User: An arginine stands out in a loop of this site, with a second arginine right beside it. The target is an archaeal DUF1801 domain-containing protein, and the binder is an antibody Fv.

Target: MKNAELAVLFFRLKDMLSKYESFLRIVKDEDGYYRLYTPTRRPFMGICVQRKHVGVYVMPMCENEFLVGELSEKQIGKGTLGFTRDDDPFLEKMPSFIERCFQHCIDTNQVPMD

Starting design: VH: EVQLVESGGGLMRPGGSLKLSCAASGFTFSKYDMSWVRQTPEKRLEWVAYIDAGGGYKYYADTEKGRFTISRDNAKNTLYLQLSSLKIEDTAMYYCVRYEGVDGGMAYWGQGTSVTVSS VL: DIKMTQSPSSMYASLGERVTFTCKASQDIYNWVSWFQQRPGKSPKTLIYRTSNLADGVPSRFSGSGSGQDYSLTISSLEYEDMGVYFCLQDFYIPMTFGGGTKLELK

Predicted complex (target, then binder):
Amino acid sequence: MKNAELAVLFFRLKDMLSKYESFLRIVKDEDGYYRLYTPTRRPFMGICVQRKHVGVYVMPMCENEFLVGELSEKQIGKGTLGFTRDDDPFLEKMPSFIERCFQHCIDTNQVPMD
Amino acid sequence: EVQLVESGGGLMRPGGSLKLSCAASGFTFSKYDMSWVRQTPEKRLEWVAYIDAGGGYKYYADTEKGRFTISRDNAKNTLYLQLSSLKIEDTAMYYCVRYEGVDGGMAYWGQGTSVTVSS
Amino acid sequence: DIKMTQSPSSMYASLGERVTFTCKASQDIYNWVSWFQQRPGKSPKTLIYRTSNLADGVPSRFSGSGSGQDYSLTISSLEYEDMGVYFCLQDFYIPMTFGGGTKLELK
């Protein structure tokens, strides 16, 4: 797919993450590169447009491999998911995955809730 | 040259309150995350509180107590720590600490201000 | 809370010796380890951040390494000015926690 499909993928994934911004730190916010850190200055998630795919970097997945669930089909590395199409059905599972990762960070005191 | 100068320590009785200050100079204070770290008489280092550059994120080592409040005034280049309901175990040297960048850690330490709590 | 264990509490070494300090975390801390030196009567000074990165102005005889739960700080050739107490810190998890320190004394 052309740059347009990767751009749609990027903004769709970014939109899923943006509701968490009030609890996190935006470290990168550029065309094709979006990255959130925890308040303790540690990676949470990042979205990066590559040549042929959009990569999603997920530090919580490195910490707890079971968070990935059915999205293991999209793993291209220990802490990385890859998407090539904006109609990928696995995108529907991303919001709940992001929530599980965010809850993991709360449970491990990486995001103070109080 | 980076300088961090703490003040406001002293001798207190249990139950008292005290506000520590840290005057910053030699750098753009509003760009840096800060912490308070204390060193007990037994020389153990304990992280106390953290505040980000903008003051929007604060977190504390002892969240169940609610006795300490970190704050900053970026217009005055000053970091604060409000200590309330002081206990003997709060006796320590209190250091102001500046973080370095997003990926860095505690990089610059002040000279400390002493807090002694005794009956 | 993540426990950072430093053993032994004291070491003796001669000038010019290679000295290694160790620090063990109670769980994986993903290389977010800093090392500090405290000379008698002074504030702590940062030596290493993120396991192996030298802080500005720190002599190249200092180095850090490790992964997982096990981390170390090495002085390749001990100098007189290196006497003091060495602390590790994990700052991946809240609360951030320090090790108990290892005092380095001249033989």

How do they meet?

Advisor: That arginine, R41, faces the heavy chain, while R42 faces the light chain. Antibody residues carry H: or L:, target residues have no prefix, and numbering is sequential along each chain. All structures and binding effects here are computed predictions, with no experimental measurements behind them.

User: What does H:D33E do in CDR-H1?

Advisor: It is predicted to destabilize the complex greatly. H:D33 forms a salt bridge with R25 and rests against R41. Glutamate keeps the charge but reaches farther, which may spoil the fit, though the mutant cannot be placed reliably. The starting design remains the template, the best design so far.

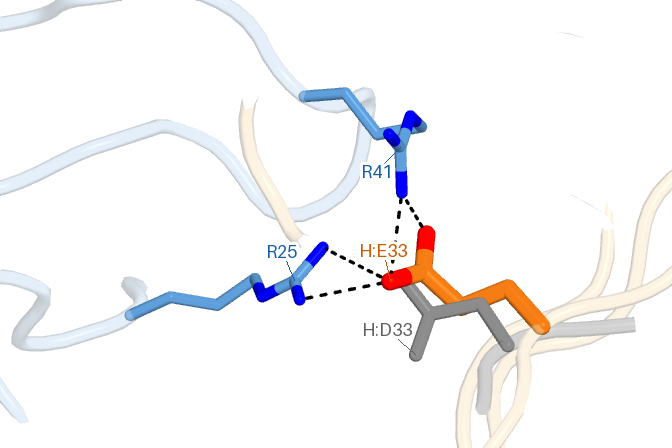
H:D33E near R25 and R41, with the old side chain gray, the new one orange and target residues blue. The close-ups each come from a single predicted structure, whose polar contacts are dashed; the text counts only contacts that most of the models share.

User: And H:Y99F in CDR-H3?

Advisor: This substitution is predicted to stabilize the complex, and it enters the template. Tyrosine lies against R41, whereas phenylalanine, lacking the hydroxyl, makes no persistent target contact. The contacts do not explain the gain.

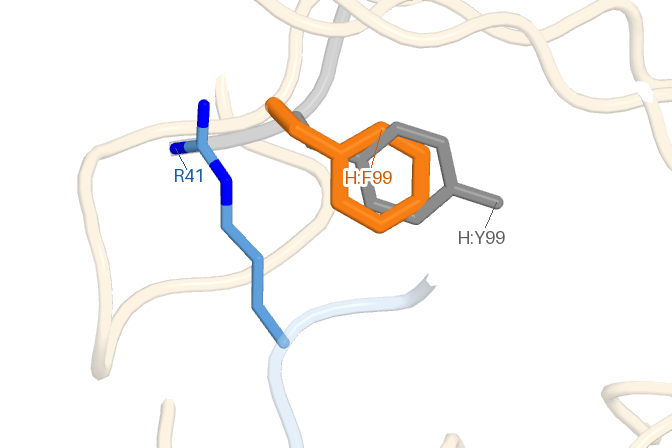
H:Y99F beside R41.

User: What about L:W32F in CDR-L1?

Advisor: The prediction is a destabilized complex. Either ring lies against R42 and P43, but the smaller one may cover them less well. Elsewhere, H:Y59 loses touch with T40, while H:Y50 gains hydrogen bonds to R25 and the P39 backbone. Tryptophan stays.

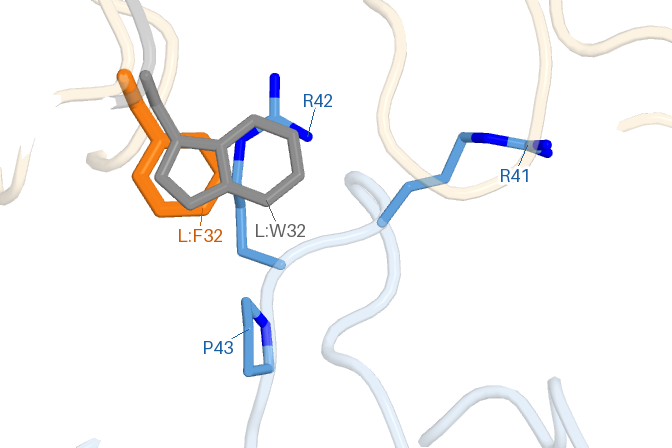
L:W32F with R41, R42 and P43.

User: How does L:I94L fare in CDR-L3?

Advisor: It is predicted to destabilize the complex severely. Isoleucine only grazes T40 and N109, and the mutant has no dependable binding geometry. Such light contacts hardly explain the loss; perhaps isoleucine's branching near the backbone helps shape the loop.

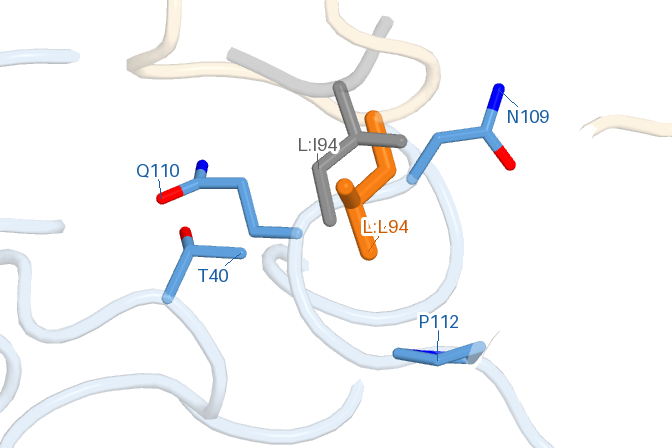
L:I94L among T40, N109, Q110 and P112.

User: What happens with H:Y59R in CDR-H2?

Advisor: Strong destabilization is predicted. The tyrosine ring sits against P39, T40 and P112, and prolines make good partners for aromatic faces. A flexible, charged arginine probably suits this patch poorly, although its placement is uncertain.

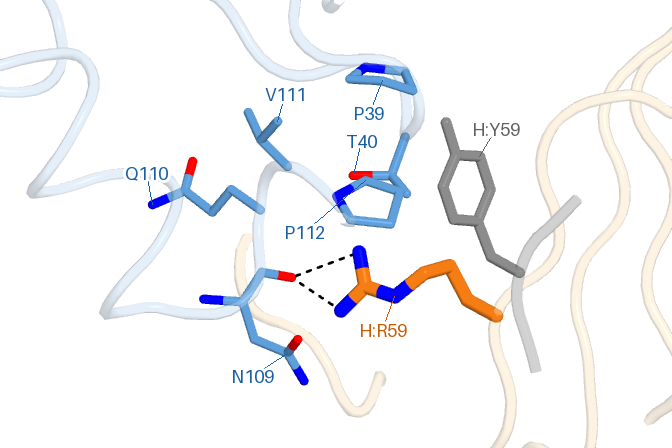
H:Y59R near P39, T40 and P112.

User: And L:F92I in CDR-L3?

Advisor: That is predicted to destabilize the complex. Phenylalanine spans R42, M59 and E63, while isoleucine touches only R42, suggesting that the ring's reach matters. The hydrogen bond from H:D103 to Y37 also disappears.

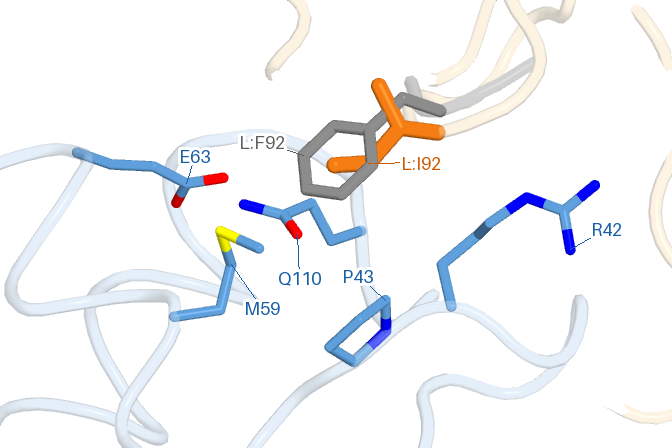
L:F92I with R42, M59 and E63.

User: What does H:Y59M do?

Advisor: Methionine is predicted to destabilize the complex greatly. No trustworthy arrangement replaces tyrosine's packing against P39, T40 and P112. Since a charged chain and a nonpolar one both fare poorly, the patch seems to prefer tyrosine's flat ring.

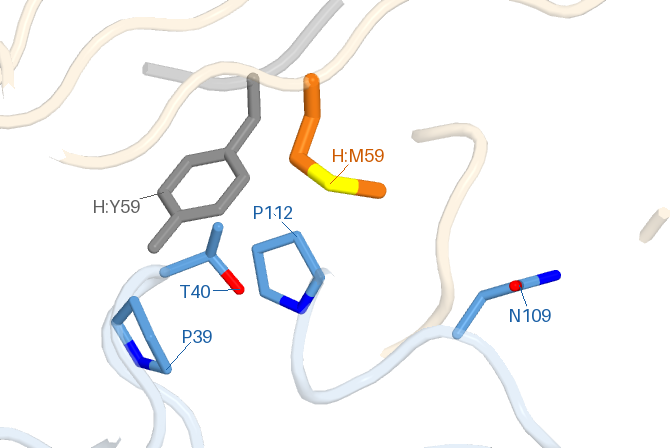
H:Y59M beside P39, T40 and P112.

User: How about L:Y93R in CDR-L3?

Advisor: It is predicted to stabilize the complex greatly. Tyrosine's hydrogen bond to E63 gives way to a salt bridge, and arginine also leans on Q110, so charge pairing and reach plausibly both help. R41 gains hydrogen bonds from H:Y50 and the H:G104 backbone, plus packing from H:F99, while L:Y30 loses contact with E63 and L:F92 with R42. The template now carries H:Y99F and L:Y93R.

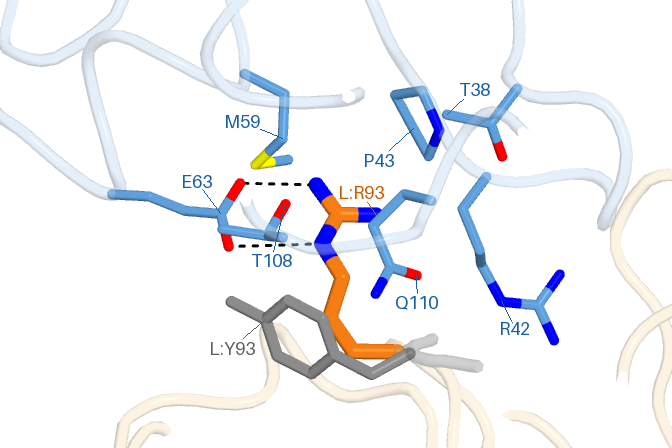
L:Y93R among R42, M59, E63 and Q110.

User: What does L:R93E do at that position?

Advisor: The complex is predicted to be strongly destabilized. Arginine's contacts with E63 and Q110 give way to an unresolved interface. Repulsion from E63 would fit the order here: positive arginine, then neutral tyrosine, then negative glutamate.

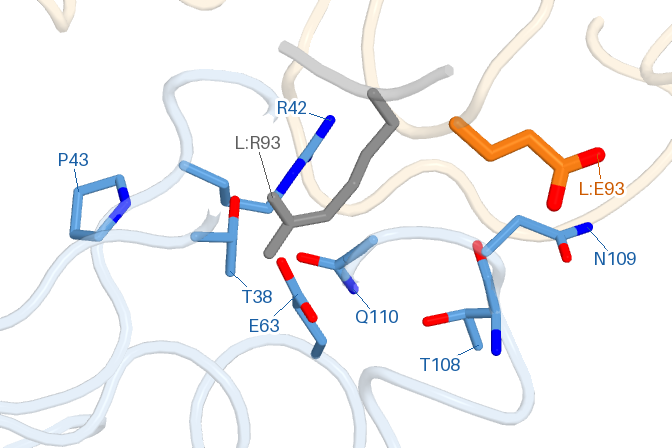
L:R93E near R42, E63 and Q110.

User: And H:Y50K in CDR-H2?

Advisor: This is predicted to destabilize the complex severely. In the template, tyrosine rests on T40 and hydrogen-bonds to R41. The mutant's placement is unreliable, but lysine removes the ring and would bring positive charge near R25 and R41, a likely mismatch.

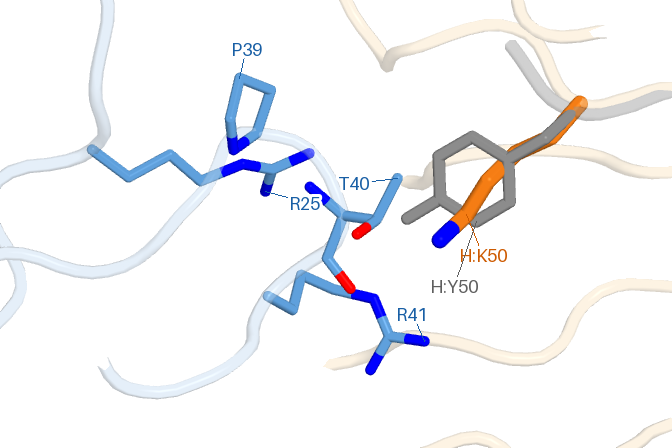
H:Y50K overlaid on the template's pose, with R25, P39, T40 and R41.

User: How does H:D33E behave in the current template?

Advisor: Again it is predicted to destabilize the complex greatly. Both acids form salt bridges with R25 and R41, and glutamate also presses against R41. However, H:Y50 leaves T40 and switches its hydrogen bond from R41 to R25, now just packing against R41. H:Y57 loses its bond to the S22 backbone, while L:R93 gains one to Q110. The extra length may disturb its neighbours even with charge pairing intact.

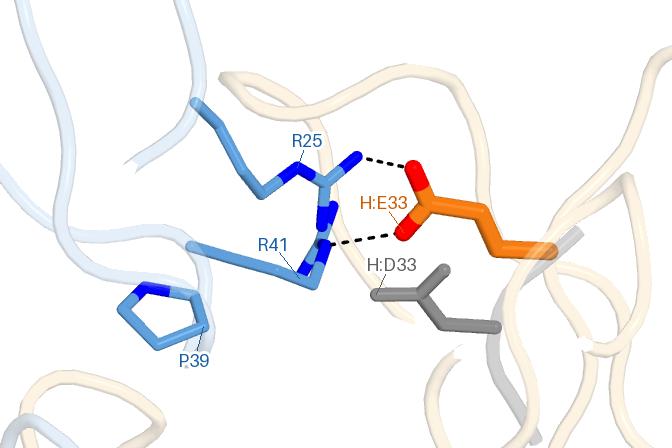
H:D33E with R25, P39 and R41.

User: And L:I94L in this template?

Advisor: Leucine is predicted to destabilize the complex here too. It keeps isoleucine's contact with T40 but loses the backbone hydrogen bond to Q110. R41 loses its bonds to H:Y50 and the H:G101 backbone and its packing with H:F99, although H:D52 gains a salt bridge with R25. Moving the branch may shift how the antibody sits.

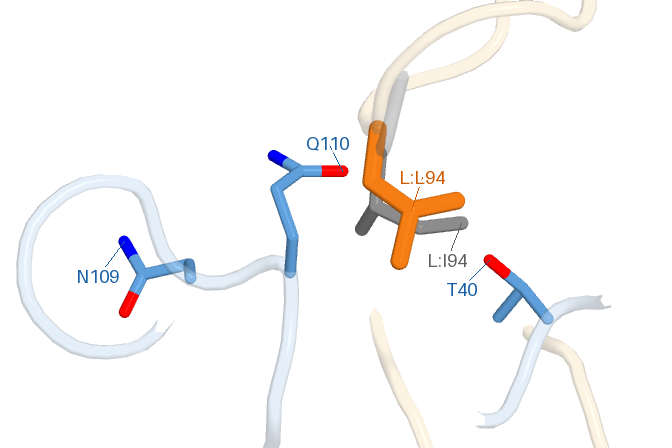
L:I94L beside T40, N109 and Q110.

User: What comes of H:G104F in CDR-H3?

Advisor: Predicted stability is essentially unchanged, so the template keeps glycine. Its backbone hydrogen-bonds to R41 and R42. Phenylalanine retains the R41 bond, and the H:V102 backbone picks up R42. The ring may be tolerated because these contacts use the main chain.

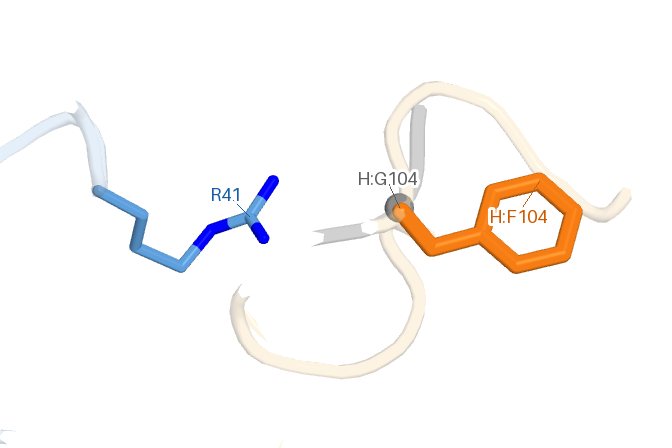
H:G104F next to R41.

User: What about L:D91R in CDR-L3?

Advisor: A large destabilization is predicted. Aspartate holds R42 through a salt bridge and a backbone hydrogen bond. Arginine would set like charges together, which probably explains why no convincing bound arrangement emerges.

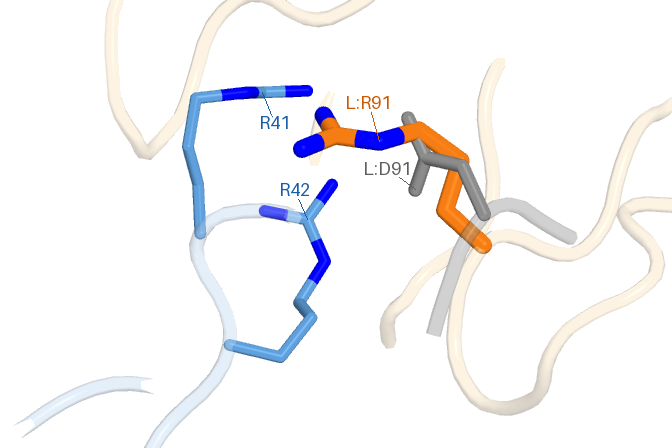
L:D91R overlaid on the template's pose, with R41 and R42.

User: And L:I94D?

Advisor: Aspartate is predicted to destabilize the complex greatly. Isoleucine touches T40 and bonds to Q110 through its backbone, while the mutant's contacts are uncertain. Burying a charge may be costly, and given leucine's results, shape seems to matter as well.

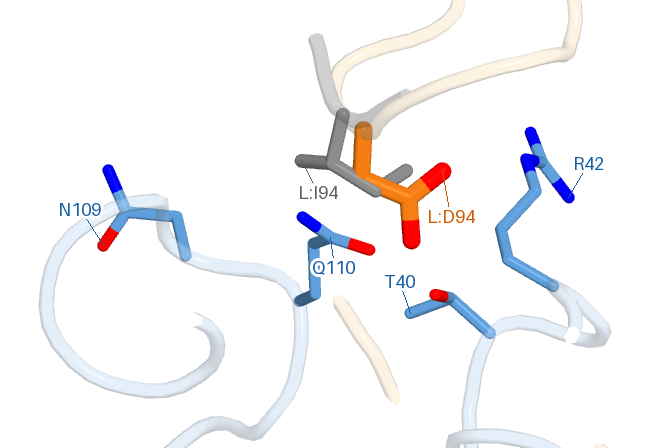
L:I94D among T40, R42, N109 and Q110.

User: Which design is best overall?

Advisor: The one carrying H:Y99F and L:Y93R. Together they are predicted to stabilize the complex greatly relative to the start, with moderate confidence in the modelled interface.

Final design: VH: EVQLVESGGGLMRPGGSLKLSCAASGFTFSKYDMSWVRQTPEKRLEWVAYIDAGGGYKYYADTEKGRFTISRDNAKNTLYLQLSSLKIEDTAMYYCVRFEGVDGGMAYWGQGTSVTVSS VL: DIKMTQSPSSMYASLGERVTFTCKASQDIYNWVSWFQQRPGKSPKTLIYRTSNLADGVPSRFSGSGSGQDYSLTISSLEYEDMGVYFCLQDFRIPMTFGGGTKLELK

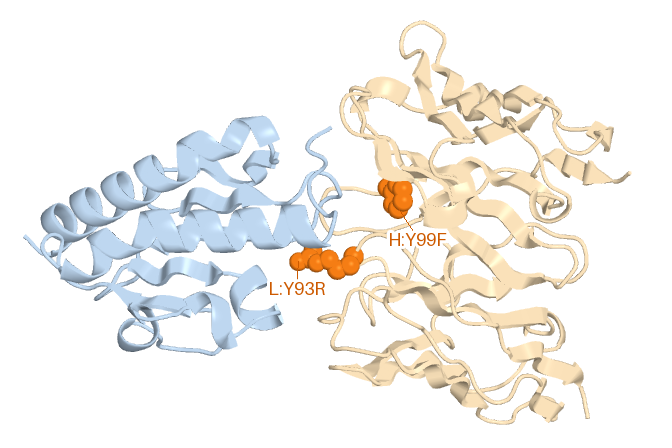
The whole final complex, with the target pale blue, the binder pale orange and the side chains changed by H:Y99F and L:Y93R as orange spheres.

User: What does this target want from a binder?

Advisor: The predictions favor matched charges: a short acid at H:33 for R25 and R41, an acid at L:91 for R42, and arginine at L:93 for E63. Around these they favor aromatic rings: tyrosine at H:50 by T40 and R41, tyrosine at H:59 against the prolines, tryptophan at L:32 over R42 and P43, and phenylalanine at both L:92 by M59 and H:99 by R41. Isoleucine suits L:94 beside T40, and the CDR-H3 backbone supplies hydrogen bonds to R41 and R42.

They argue against facing like charges or trading those rings for smaller or nonaromatic side chains. Even conservative swaps, such as lengthening H:D33 or moving the branch of L:I94, are predicted to destabilize the complex.